Sequence changes in an antibody Fv against mycothiol acetyltransferase

The target was mycothiol acetyltransferase from Actinomycetes, and the binder was an antibody Fv made of a VH and a VL chain.

Target sequence: MRAGIVVESSPVLDLGEVTALYRAVGWTAYADDVATLEAALAGSSRVVAARRDGRLVGLARVISDGATICYLQDVLVHPDAQRAGVGRALVLSALEPYAAVRQKVLLTDDEPGQRAFYESLGYRETRDHDAGSLRAFVRFDS

Starting Fv: VH: EVQLQESGAELMKPGASVKISCKATGYDIEYSEMEWIKQRPGHSLEWIGEIDSLRGKTYYNEKVKGKVTFTADASSNTAYMQLSSLTSEDSAVYYCARGFDFFAYWGQGTTLTVSS VL: DIELTQSPATLSVTPGDSVSLSCRASQSVDQYLHWYQQKSHESPRLLIKYASTRESGIPSRFSGSGSGTDFTLSINSVETEDFGVYFCQQGDELPLTFGGGTKLDIK

Computed backbone of the complex, before any changes:
């Protein structure tokens, strides 16, 4: 059954298959530090997965207090399994229990298509939100 | 710089067996499925099957069941296809390719000629 | 098995012409239809994936359209490097299958 990609809202994940997915999408820093990756998955409020014929081909995870803020992290689709709607299905499944949480946040790279993708899901860049009155600040320690 | 390098052309007798190799560079073969495709002269492309070396699973087109065996060696980053009991119908170019639903990367092809 | 029927079998054109190549599936393959180019003595090259998404590095004169059973590859202003054979392939259902090809010849 080739065409069936199934999104799992309570996946049982093996670290070997997760590491393989992160490496396949080129996120090697995560894959090279398996202990940190394991801690990140365990510390996430929700992890959803996509599988094709049992093979892990997608992942998304959420960090949330369940009440006021929901941070969408690590939306991954295997490059060889990219088909219309897989990334969208992952995000919709990841966010499904957080419909009542008002503040939805993410960070993404400046790649063509990322803006259109997240805008189709109801996100706006902070400069476009509320007449440009919103600001975001980031810091990366390392 | 994903590249797939296949073994060289083969001239074989009917009834023999042959093993074609496909060495991947630029990625680890356990991170993607390897596909095998046949093209006889003047004909279209025919999907033979695939190997998922991470999970150790193989899938064969029913038309080639019993003819073809896929294996892989992670330490050499090489996939293999063995054809057995060769006949003239097995004369073709054989490609390895990387992909699930579509094939973005292709080997250069291995020409197999089976003649008496 | 899903049969893909390509038409025409051969299409002779002059550089600068615009052409459309047809692929029809025996049952719906949704959007899981892909297009390849194969030149003499070369491996196939992916052009279009998922009916309409151009692969990276493919010139914008190539475009794809359709869904379900009827699909079209369009080449706007054919160039001499475009001559060769074009295949469609469905990725919806095993076994994966290819069309018979359309040969694009210089007139």
């Amino acid at each position: 059954m080739r065409a069936g990609i199934v999104v799992e809202s309570s996946p049982v994940l093996d670290l070997g298959e997760v590491t393989a997915l992160y490496r396949a999408v080129g996120w090697t820093a995560y894959a090279d530090d398996v202990a940190t990756l394991e801690a990140a998955l365990a510390g996430s409020s929700r992890v959803v997965a996509a599988r094709r014929d049992g093979r892990l081909v997608g992942l998304a995870r959420v960090i949330s207090d369940g009440a006021t803020i929901c941070y969408l992290q690590d939306v991954l689709v295997h490059p060889d399994a990219q088909r219309a709607g897989v990334g969208r299905a992952l995000v919709l499944s990841a966010l499904e229990p957080y419909a009542a949480v008002r503040q939805k946040v993410l960070l993404t790279d400046d790649e063509p298509g990322q803006r259109a993708f997240y805008e189709s899901l109801g996100y706006r860049e902070t400069r476009d939100h509320d007449a440009g009155s919103l600001r975001a600040f980031v810091r990366f320690d390392s | 710089e994903v590249q797939l390098q296949e073994s060289g052309a083969e001239l074989m007798k009917p009834g023999a067996s042959v093993k074609i190799s496909c060495k991947a560079t630029g990625y680890d073969i356990e991170y993607s499925e390897m596909e095998w495709i046949k093209q006889r002269p003047g004909h279209s492309l025919e999907w033979i099957g695939e190997i998922d070396s991470l999970r150790g699973k193989t899938y064969y087109n029913e038309k080639v069941k019993g003819k073809v065996t896929f294996t892989a060696d992670a330490s050499s980053n090489t996939a293999y296809m063995q054809l057995s009991s060769l006949t003239s119908e097995d004369s073709a170019v054989y490609y390895c390719a990387r992909g699930f639903d579509f094939f973005a990367y292709w080997g250069q092809g291995t020409t197999l000629t089976v003649s008496s | 098995d899903i049969e893909l029927t390509q038409s025409p079998a051969t299409l002779s054109v002059t550089p600068g012409d615009s052409v459309s190549l047809s692929c029809r599936a025996s049952q719906s393959v949704d959007q899981y239809l892909h297009w390849y180019q194969q030149k003499s003595h070369e491996s196939p090259r992916l052009l279009i994936k998922y009916a309409s998404t151009r692969e990276s590095g493919i010139p914008s004169r190539f475009s794809g359209s359709g869904s379900g059973t009827d699909f079209t590859l369009s080449i706007n202003s054919v160039e001499t490097e475009d001559f060769g054979v074009y295949f469609c392939q469905q990725g919806d259902e095993l076994p994966l299958t290819f069309g018979g090809g359309t040969k694009l010849d210089i007139k």

The structures and the binding changes described here were both computed by a structure prediction model, and none was measured. Residues are numbered sequentially along each chain.

1. The first design combined two edits to the starting Fv, which served as the template: VH aspartate 28 to threonine, in CDR-H1, and VL leucine 94 to tyrosine, in CDR-L3. Asp28 had made no steady contact with the target, while Leu94 had packed against target Arg2. The design came out ahead in the prediction and became the template. Thr28 still made no steady contact. VL Tyr94 packed on target Met1 and Ala3, paired with Met1 through the backbone and hydrogen-bonded to target Arg52, although VH Asp101 lost its salt bridge with target Arg2. The gain probably owed something to tyrosine offering both an aromatic ring and a polar hydroxyl, but the edits were not separated.

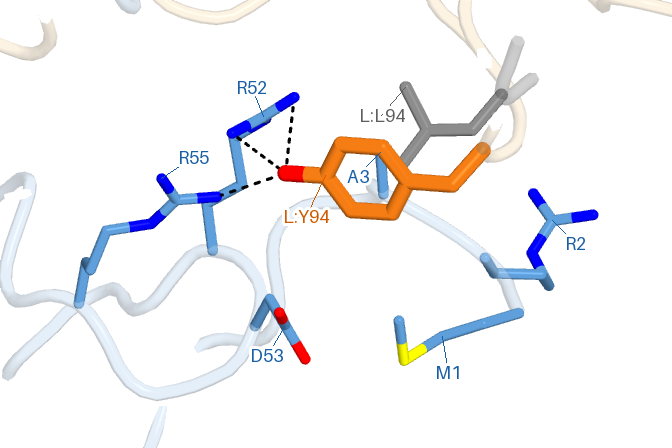
Close-up of VL leucine 94 to tyrosine near target Met1, Ala3 and Arg52, with the old side chain in gray, the new one in orange and the target's residues in blue. The close-ups each come from a single predicted structure, whose polar contacts are dashed; the text counts only contacts that most of the models share.

2. The next design changed two CDR-H2 residues, VH aspartate 52 to tryptophan and VH arginine 55 to tryptophan. In the template, Asp52 lay against target Arg55, and VH Arg55 packed on target Gly54 and Arg55. This pair was predicted to impair binding, and the template stayed as it was. Trp52 kept its packing on target Arg55, but Trp55 only grazed target Glu17. VH Arg98 and Phe100 also lost their packing on target Asp80, while VH Asp101 regained its salt bridge with target Arg2 and VL Leu96 came to pack on that same arginine. A plausible reason is that the bulky, uncharged Trp55 could not replace the contacts of the arginine.

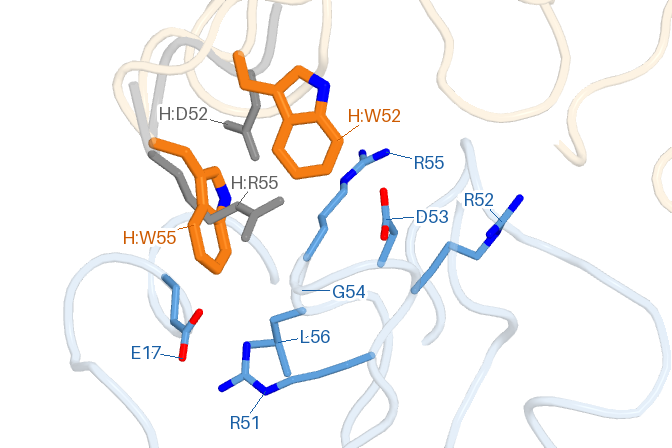
Close-up of VH aspartate 52 to tryptophan and arginine 55 to tryptophan near target Glu17, Gly54 and Arg55.

3. Here the edits were VH phenylalanine 102 to aspartate, in CDR-H3, and VL tyrosine 32 to tryptophan, in CDR-L1. Phe102 had packed on target Asp80, and Tyr32 had both packed on and hydrogen-bonded to target Arg83. Computed binding went down sharply, and the template was kept. The variant could not be placed reliably on the target, so it offered no new contacts to read. Setting an aspartate beside target Asp80 would bring two negative charges together, which may have contributed.

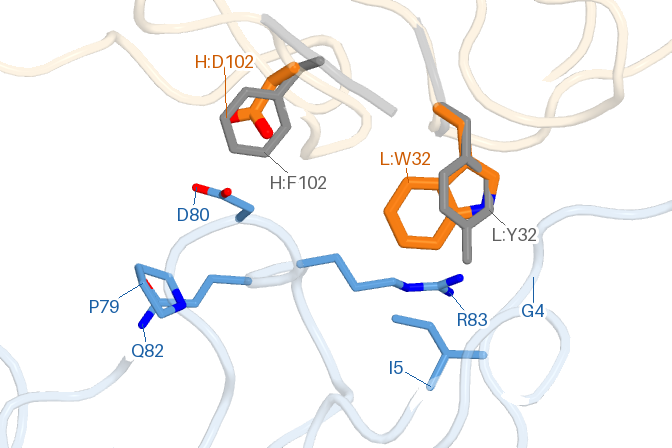
Close-up of VH phenylalanine 102 to aspartate and VL tyrosine 32 to tryptophan near target Asp80 and Arg83, with the variant laid onto the earlier design's pose.

4. Two tyrosines were introduced in VH: glutamate 33 to tyrosine, in CDR-H1, and phenylalanine 102 to tyrosine, in CDR-H3. Glu33 had formed a salt bridge with target Arg55, and Phe102 had packed on target Asp80. The design was predicted to improve binding, and both edits were carried forward in the new template. Tyr33 exchanged the salt bridge for packing on target Arg55. Tyr102 kept its packing on Asp80, and its side chain hydrogen-bonded to the backbone of target Pro79, Asp80, Ala81 and Gln82. VH Arg55 also gained a hydrogen bond to the backbone of target Gly54. The hydroxyl that phenylalanine lacks is a likely source of benefit at position 102, though the share due to Tyr33 is unknown.

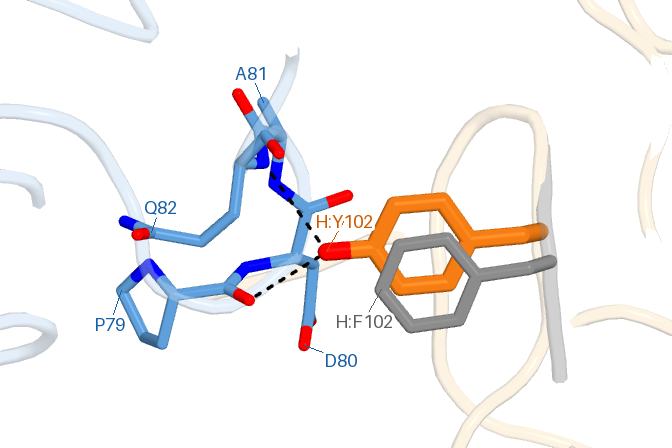
Close-up of VH phenylalanine 102 to tyrosine near target Pro79, Asp80, Ala81 and Gln82.

5. This design paired VH arginine 55 to tyrosine, in CDR-H2, with VL tyrosine 50 to glutamine, in CDR-L2. The arginine side chain had hydrogen-bonded to the backbone of target Asp53 and Gly54 and packed on Gly54 and Arg55; VL Tyr50 had packed on target Gln82 and Arg83. The result came out far behind in the prediction, leaving the template unchanged. Tyr55 hydrogen-bonded to target Glu17 and packed on Arg55, while Gln50 kept only Arg83. Elsewhere, VH Glu50 lost its salt bridge with target Arg52, VH Tyr59 its hydrogen bond to Asp53, and VL Tyr32 its bond to the backbone of Ile5. The loss of arginine's bonds to the target loop may explain part of the drop.

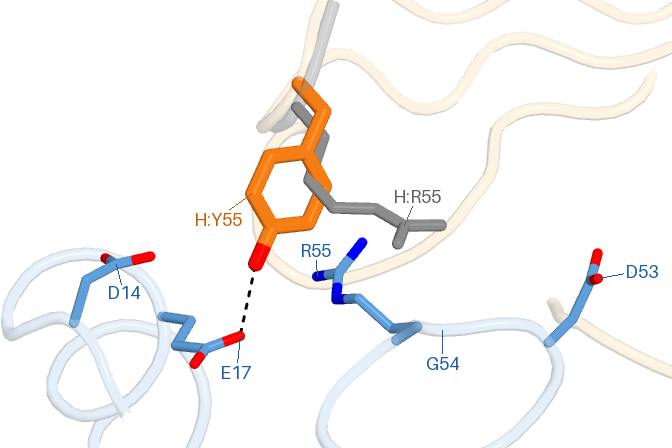
Close-up of VH arginine 55 to tyrosine near target Glu17, Asp53, Gly54 and Arg55.

6. VH tyrosine 31 to tryptophan, in CDR-H1, was tried together with VL tyrosine 94 to serine. Tyr31 had packed on target Ala20, Arg23 and Ala24, with backbone hydrogen bonds to Arg55 and His78. VL Tyr94 had held target Met1, Ala3, Arg52 and Asp53. Computed binding fell by a wide margin, so neither edit was kept. Trp31 preserved the backbone bonds and the packing on Arg23 and Ala24, but not on Ala20. Ser94 was left with a single hydrogen bond to target Arg2. VH Glu50 shifted its salt bridge from target Arg52 to Arg2. Serine was probably too small to cover what the tyrosine had covered, though the tryptophan may also have cost something.

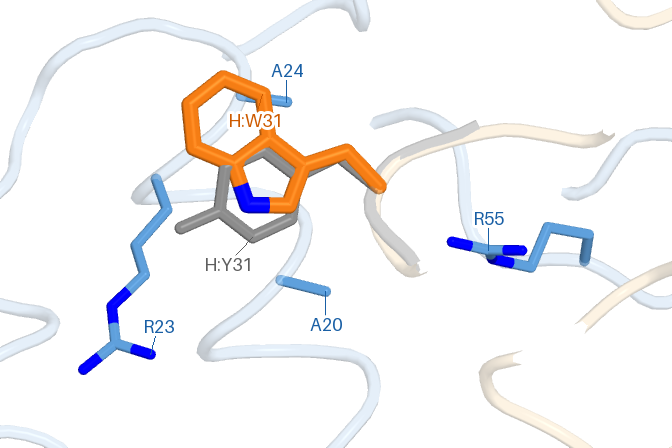
Close-up of VH tyrosine 31 to tryptophan near target Ala20, Arg23, Ala24 and Arg55.

7. A single edit followed, VL glycine 91 to leucine, in CDR-L3. The glycine had made only slight contact with target Ala3 and Arg52. The design came out behind in the prediction, and the template stood. Leu91 did pack on target Ala3, and VH Asp101 gained a salt bridge with target Arg52. Against this, VH Glu50 lost its own salt bridge with Arg52, VH Leu54 its packing on Ala20, and VL Tyr32 its packing on Gly4. Because nothing else was changed, the drop belongs to this edit, perhaps because the added bulk disturbed neighboring contacts.

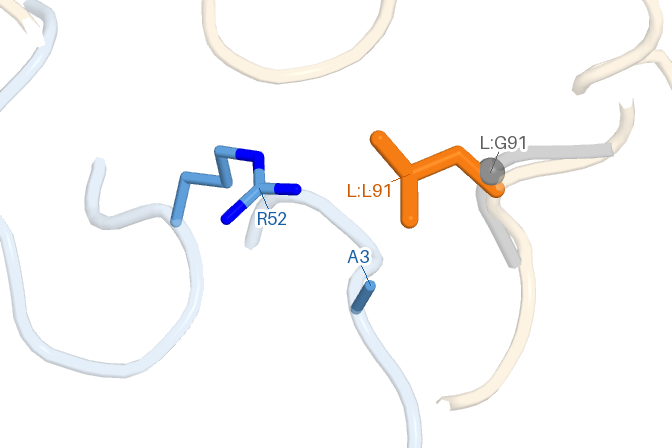
Close-up of VL glycine 91 to leucine near target Ala3 and Arg52.

8. Charge was altered at two sites, by VH serine 32 to glutamate, in CDR-H1, and VL aspartate 92 to arginine, in CDR-L3. Ser32 had hydrogen-bonded to target Asp80. Asp92 had formed a salt bridge with target Arg2 and a backbone pairing with Ala3. Binding was predicted to be severely impaired, and the template was retained. The model gave no dependable placement for the variant. Each edit would set like charges near each other, glutamate by Asp80 and arginine by Arg2, which is a reasonable explanation for the loss.

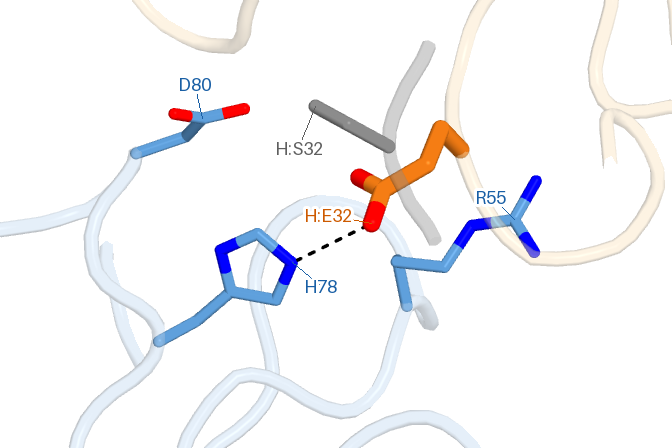
Close-up of VH serine 32 to glutamate near target Arg55, His78 and Asp80.

9. Both edits in this design lay in CDR-L3: VL glycine 91 to aspartate and VL tyrosine 94 to phenylalanine. Gly91 had touched target Ala3 and Arg52 only lightly, whereas Tyr94 had made the broad set of contacts described above. Computed binding went down a great deal, and the template did not change. Asp91 formed a salt bridge and a backbone hydrogen bond with target Arg52, and VH Asp101 also bridged to that arginine. Phe94, however, held no steady contact, and the salt bridges of VH Glu50 with Arg52 and VL Asp92 with Arg2 were lost. Without its hydroxyl, residue 94 could no longer hydrogen-bond through its side chain, which may be part of the cause.

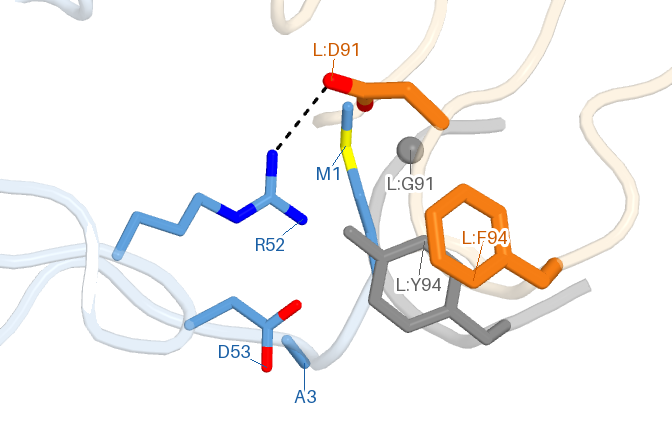
Close-up of VL glycine 91 to aspartate and tyrosine 94 to phenylalanine near target Met1, Ala3, Arg52 and Asp53.

10. The edits were VH leucine 54 to phenylalanine, in CDR-H2, and VL glutamate 93 to tyrosine, in CDR-L3. Leu54 had packed on target Glu17, Ala20 and Arg55; Glu93 had made only faint contact with Met1 and Ala3. The prediction placed this design far behind, and the template remained. Phe54 packed on target Gly16, Glu17 and Ala20, and Tyr93 packed on Met1. VH Arg55 turned to a salt bridge with target Glu17, lost its bond to the backbone of Asp53 and came close to the like charge of target Arg51. The two new side chains made reasonable contacts of their own, so the size of the drop is not readily explained.

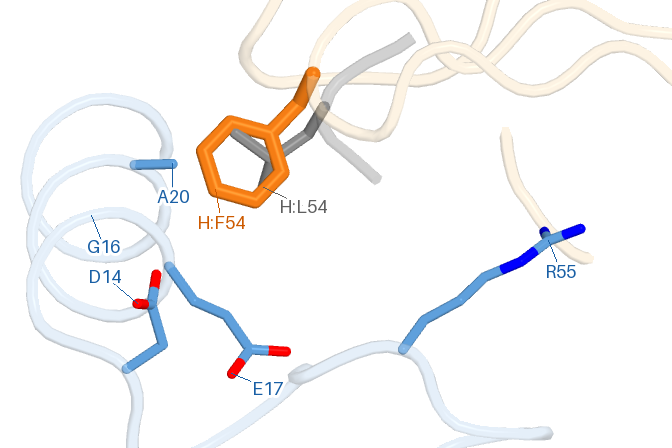
Close-up of VH leucine 54 to phenylalanine near target Gly16, Glu17, Ala20 and Arg55.

11. VH arginine 98 to tyrosine, in CDR-H3, was combined with VL glutamate 93 to valine. Arg98 had packed on target Asp80 and formed a salt bridge with it, while Glu93 had little contact to lose. Binding was predicted to be strongly impaired, and the template was unchanged. No reliable placement was obtained. Tyrosine carries no positive charge to pair with Asp80, which probably mattered, although the valine was not tested apart.

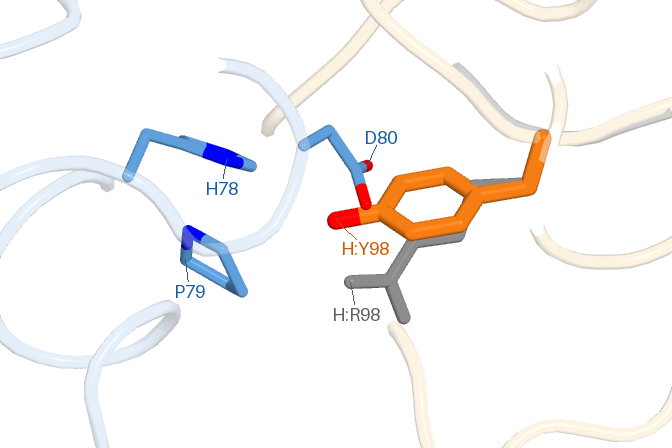
Close-up of VH arginine 98 to tyrosine near target His78, Pro79 and Asp80, with the variant laid onto the earlier design's pose.

12. VH arginine 55 to tyrosine appeared again, now with VL tyrosine 32 to tryptophan. The arginine's contacts were those given earlier. VL Tyr32 had packed on target Gly4 and Arg83, and its side chain had hydrogen-bonded to Arg83 and to the backbone of Ile5. The design came out far behind in the prediction, and the template held. Tyr55 again met target Glu17 and Arg55, and Trp32 packed on Ile5 and Arg83 but formed no hydrogen bonds. VH Glu50 again lost its salt bridge with target Arg52. Both edits removed polar contacts with the target, a likely common thread.

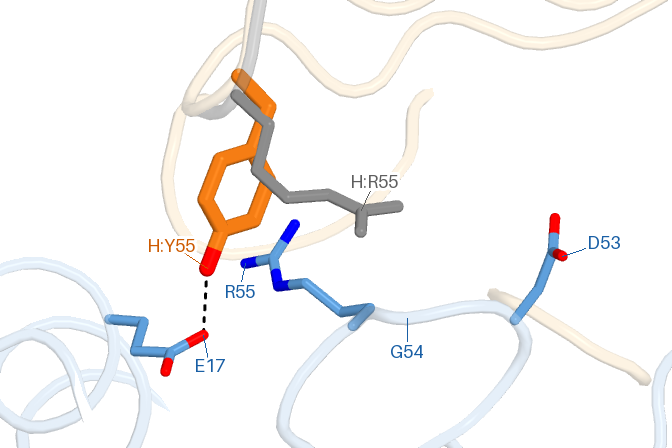
Close-up of VH arginine 55 to tyrosine near target Glu17, Asp53, Gly54 and Arg55.

13. Next came VH glycine 99 to glutamine, in CDR-H3, with VL aspartate 92 to glycine. Gly99 had lain lightly against target Asp80, and Asp92 had bridged to target Arg2 and paired with Ala3. Computed binding dropped heavily, and the template was kept. The variant had no trustworthy pose. Glycine cannot supply the negative charge that had faced Arg2, which may account for some of the loss.

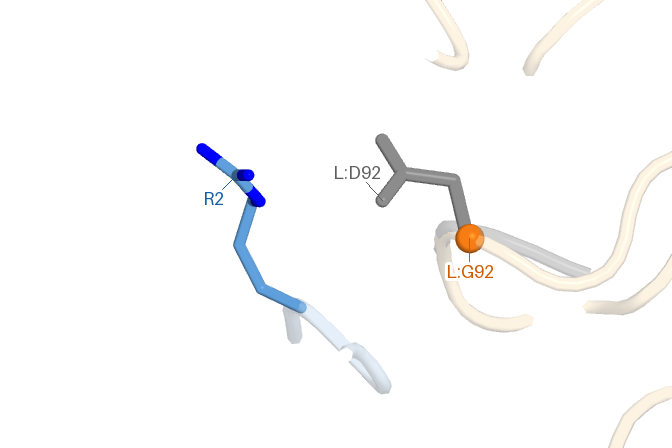
Close-up of VL aspartate 92 to glycine near target Arg2, with the variant laid onto the earlier design's pose.

14. VH glycine 99 to threonine was joined by VL leucine 96 to phenylalanine, in CDR-L3. Both original residues had made only slight contact, Gly99 with target Asp80 and Leu96 with target Arg52. The pair was predicted to impair binding greatly, and the template stayed in place. Again the variant could not be positioned with confidence. Both edits added bulk, which may have been poorly tolerated, but the contacts cannot confirm it.

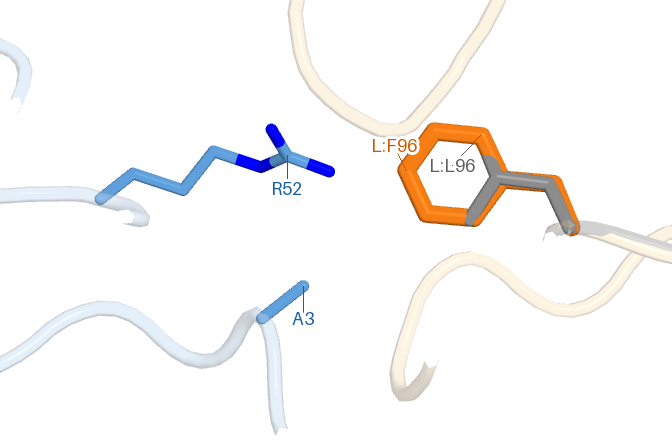
Close-up of VL leucine 96 to phenylalanine near target Ala3 and Arg52, with the variant laid onto the earlier design's pose.

15. The only edit here was VH tyrosine 31 to aspartate. Tyr31 had packed on target Ala20, Arg23 and Ala24, with backbone hydrogen bonds to Arg55 and His78. The design was predicted to improve binding and replaced the template. Asp31 kept the backbone bonds and the packing on Ala20 and Arg23, and added a salt bridge with Arg23. VH Thr28 came to pack on Arg23 as well, while VH Leu54 lost its packing on Ala20. The negative charge facing Arg23 is the likeliest reason for the gain, which can be credited to this edit alone.

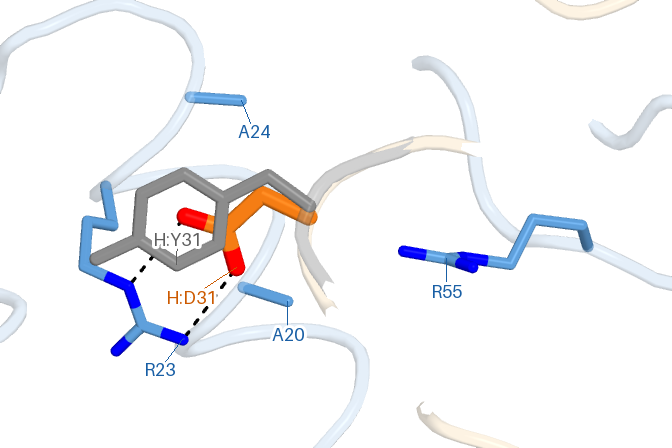
Close-up of VH tyrosine 31 to aspartate near target Ala20, Arg23, Ala24 and Arg55.

The best design overall was therefore the last, carrying VH Thr28, Asp31, Tyr33 and Tyr102 and VL Tyr94. Its predicted gain over the starting Fv was large.

Best Fv: VH: EVQLQESGAELMKPGASVKISCKATGYTIEDSYMEWIKQRPGHSLEWIGEIDSLRGKTYYNEKVKGKVTFTADASSNTAYMQLSSLTSEDSAVYYCARGFDYFAYWGQGTTLTVSS VL: DIELTQSPATLSVTPGDSVSLSCRASQSVDQYLHWYQQKSHESPRLLIKYASTRESGIPSRFSGSGSGTDFTLSINSVETEDFGVYFCQQGDEYPLTFGGGTKLDIK

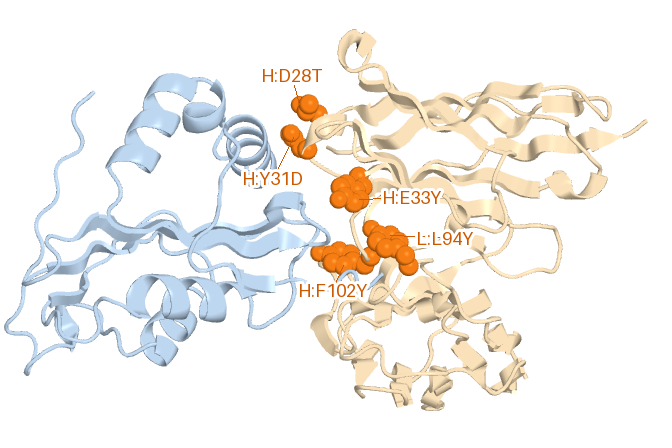
The whole complex of the best design, with the target in pale blue, the binder in pale orange and the side chains that differ from the start as orange spheres.

What this target wants from a binder

The predictions favor a binder that answers the target's arginines with acids and aromatic rings. At VH 31, aspartate facing target Arg23 was preferred to tyrosine, the clearest lesson because it was tested alone. VL Asp92 appears to suit target Arg2, since both replacements lost, though each had a partner edit. Around target Asp80 the need reverses: VH Arg98 supplies a positive charge, VH Ser32 a small polar group, and VH Tyr102 a ring with a hydroxyl, while added acids are best avoided.

Tyrosine is also favored at VL 94, where leucine, serine and phenylalanine all belonged to weaker designs, and at VL 32, where tryptophan twice accompanied a loss. VL Tyr50 and VH Arg55 seem worth keeping, the latter for its reach to the backbone of target Asp53 and Gly54. VL Gly91 should stay small, as leucine alone lowered predicted binding. VH Gly99 probably should too, but that evidence comes only from paired edits.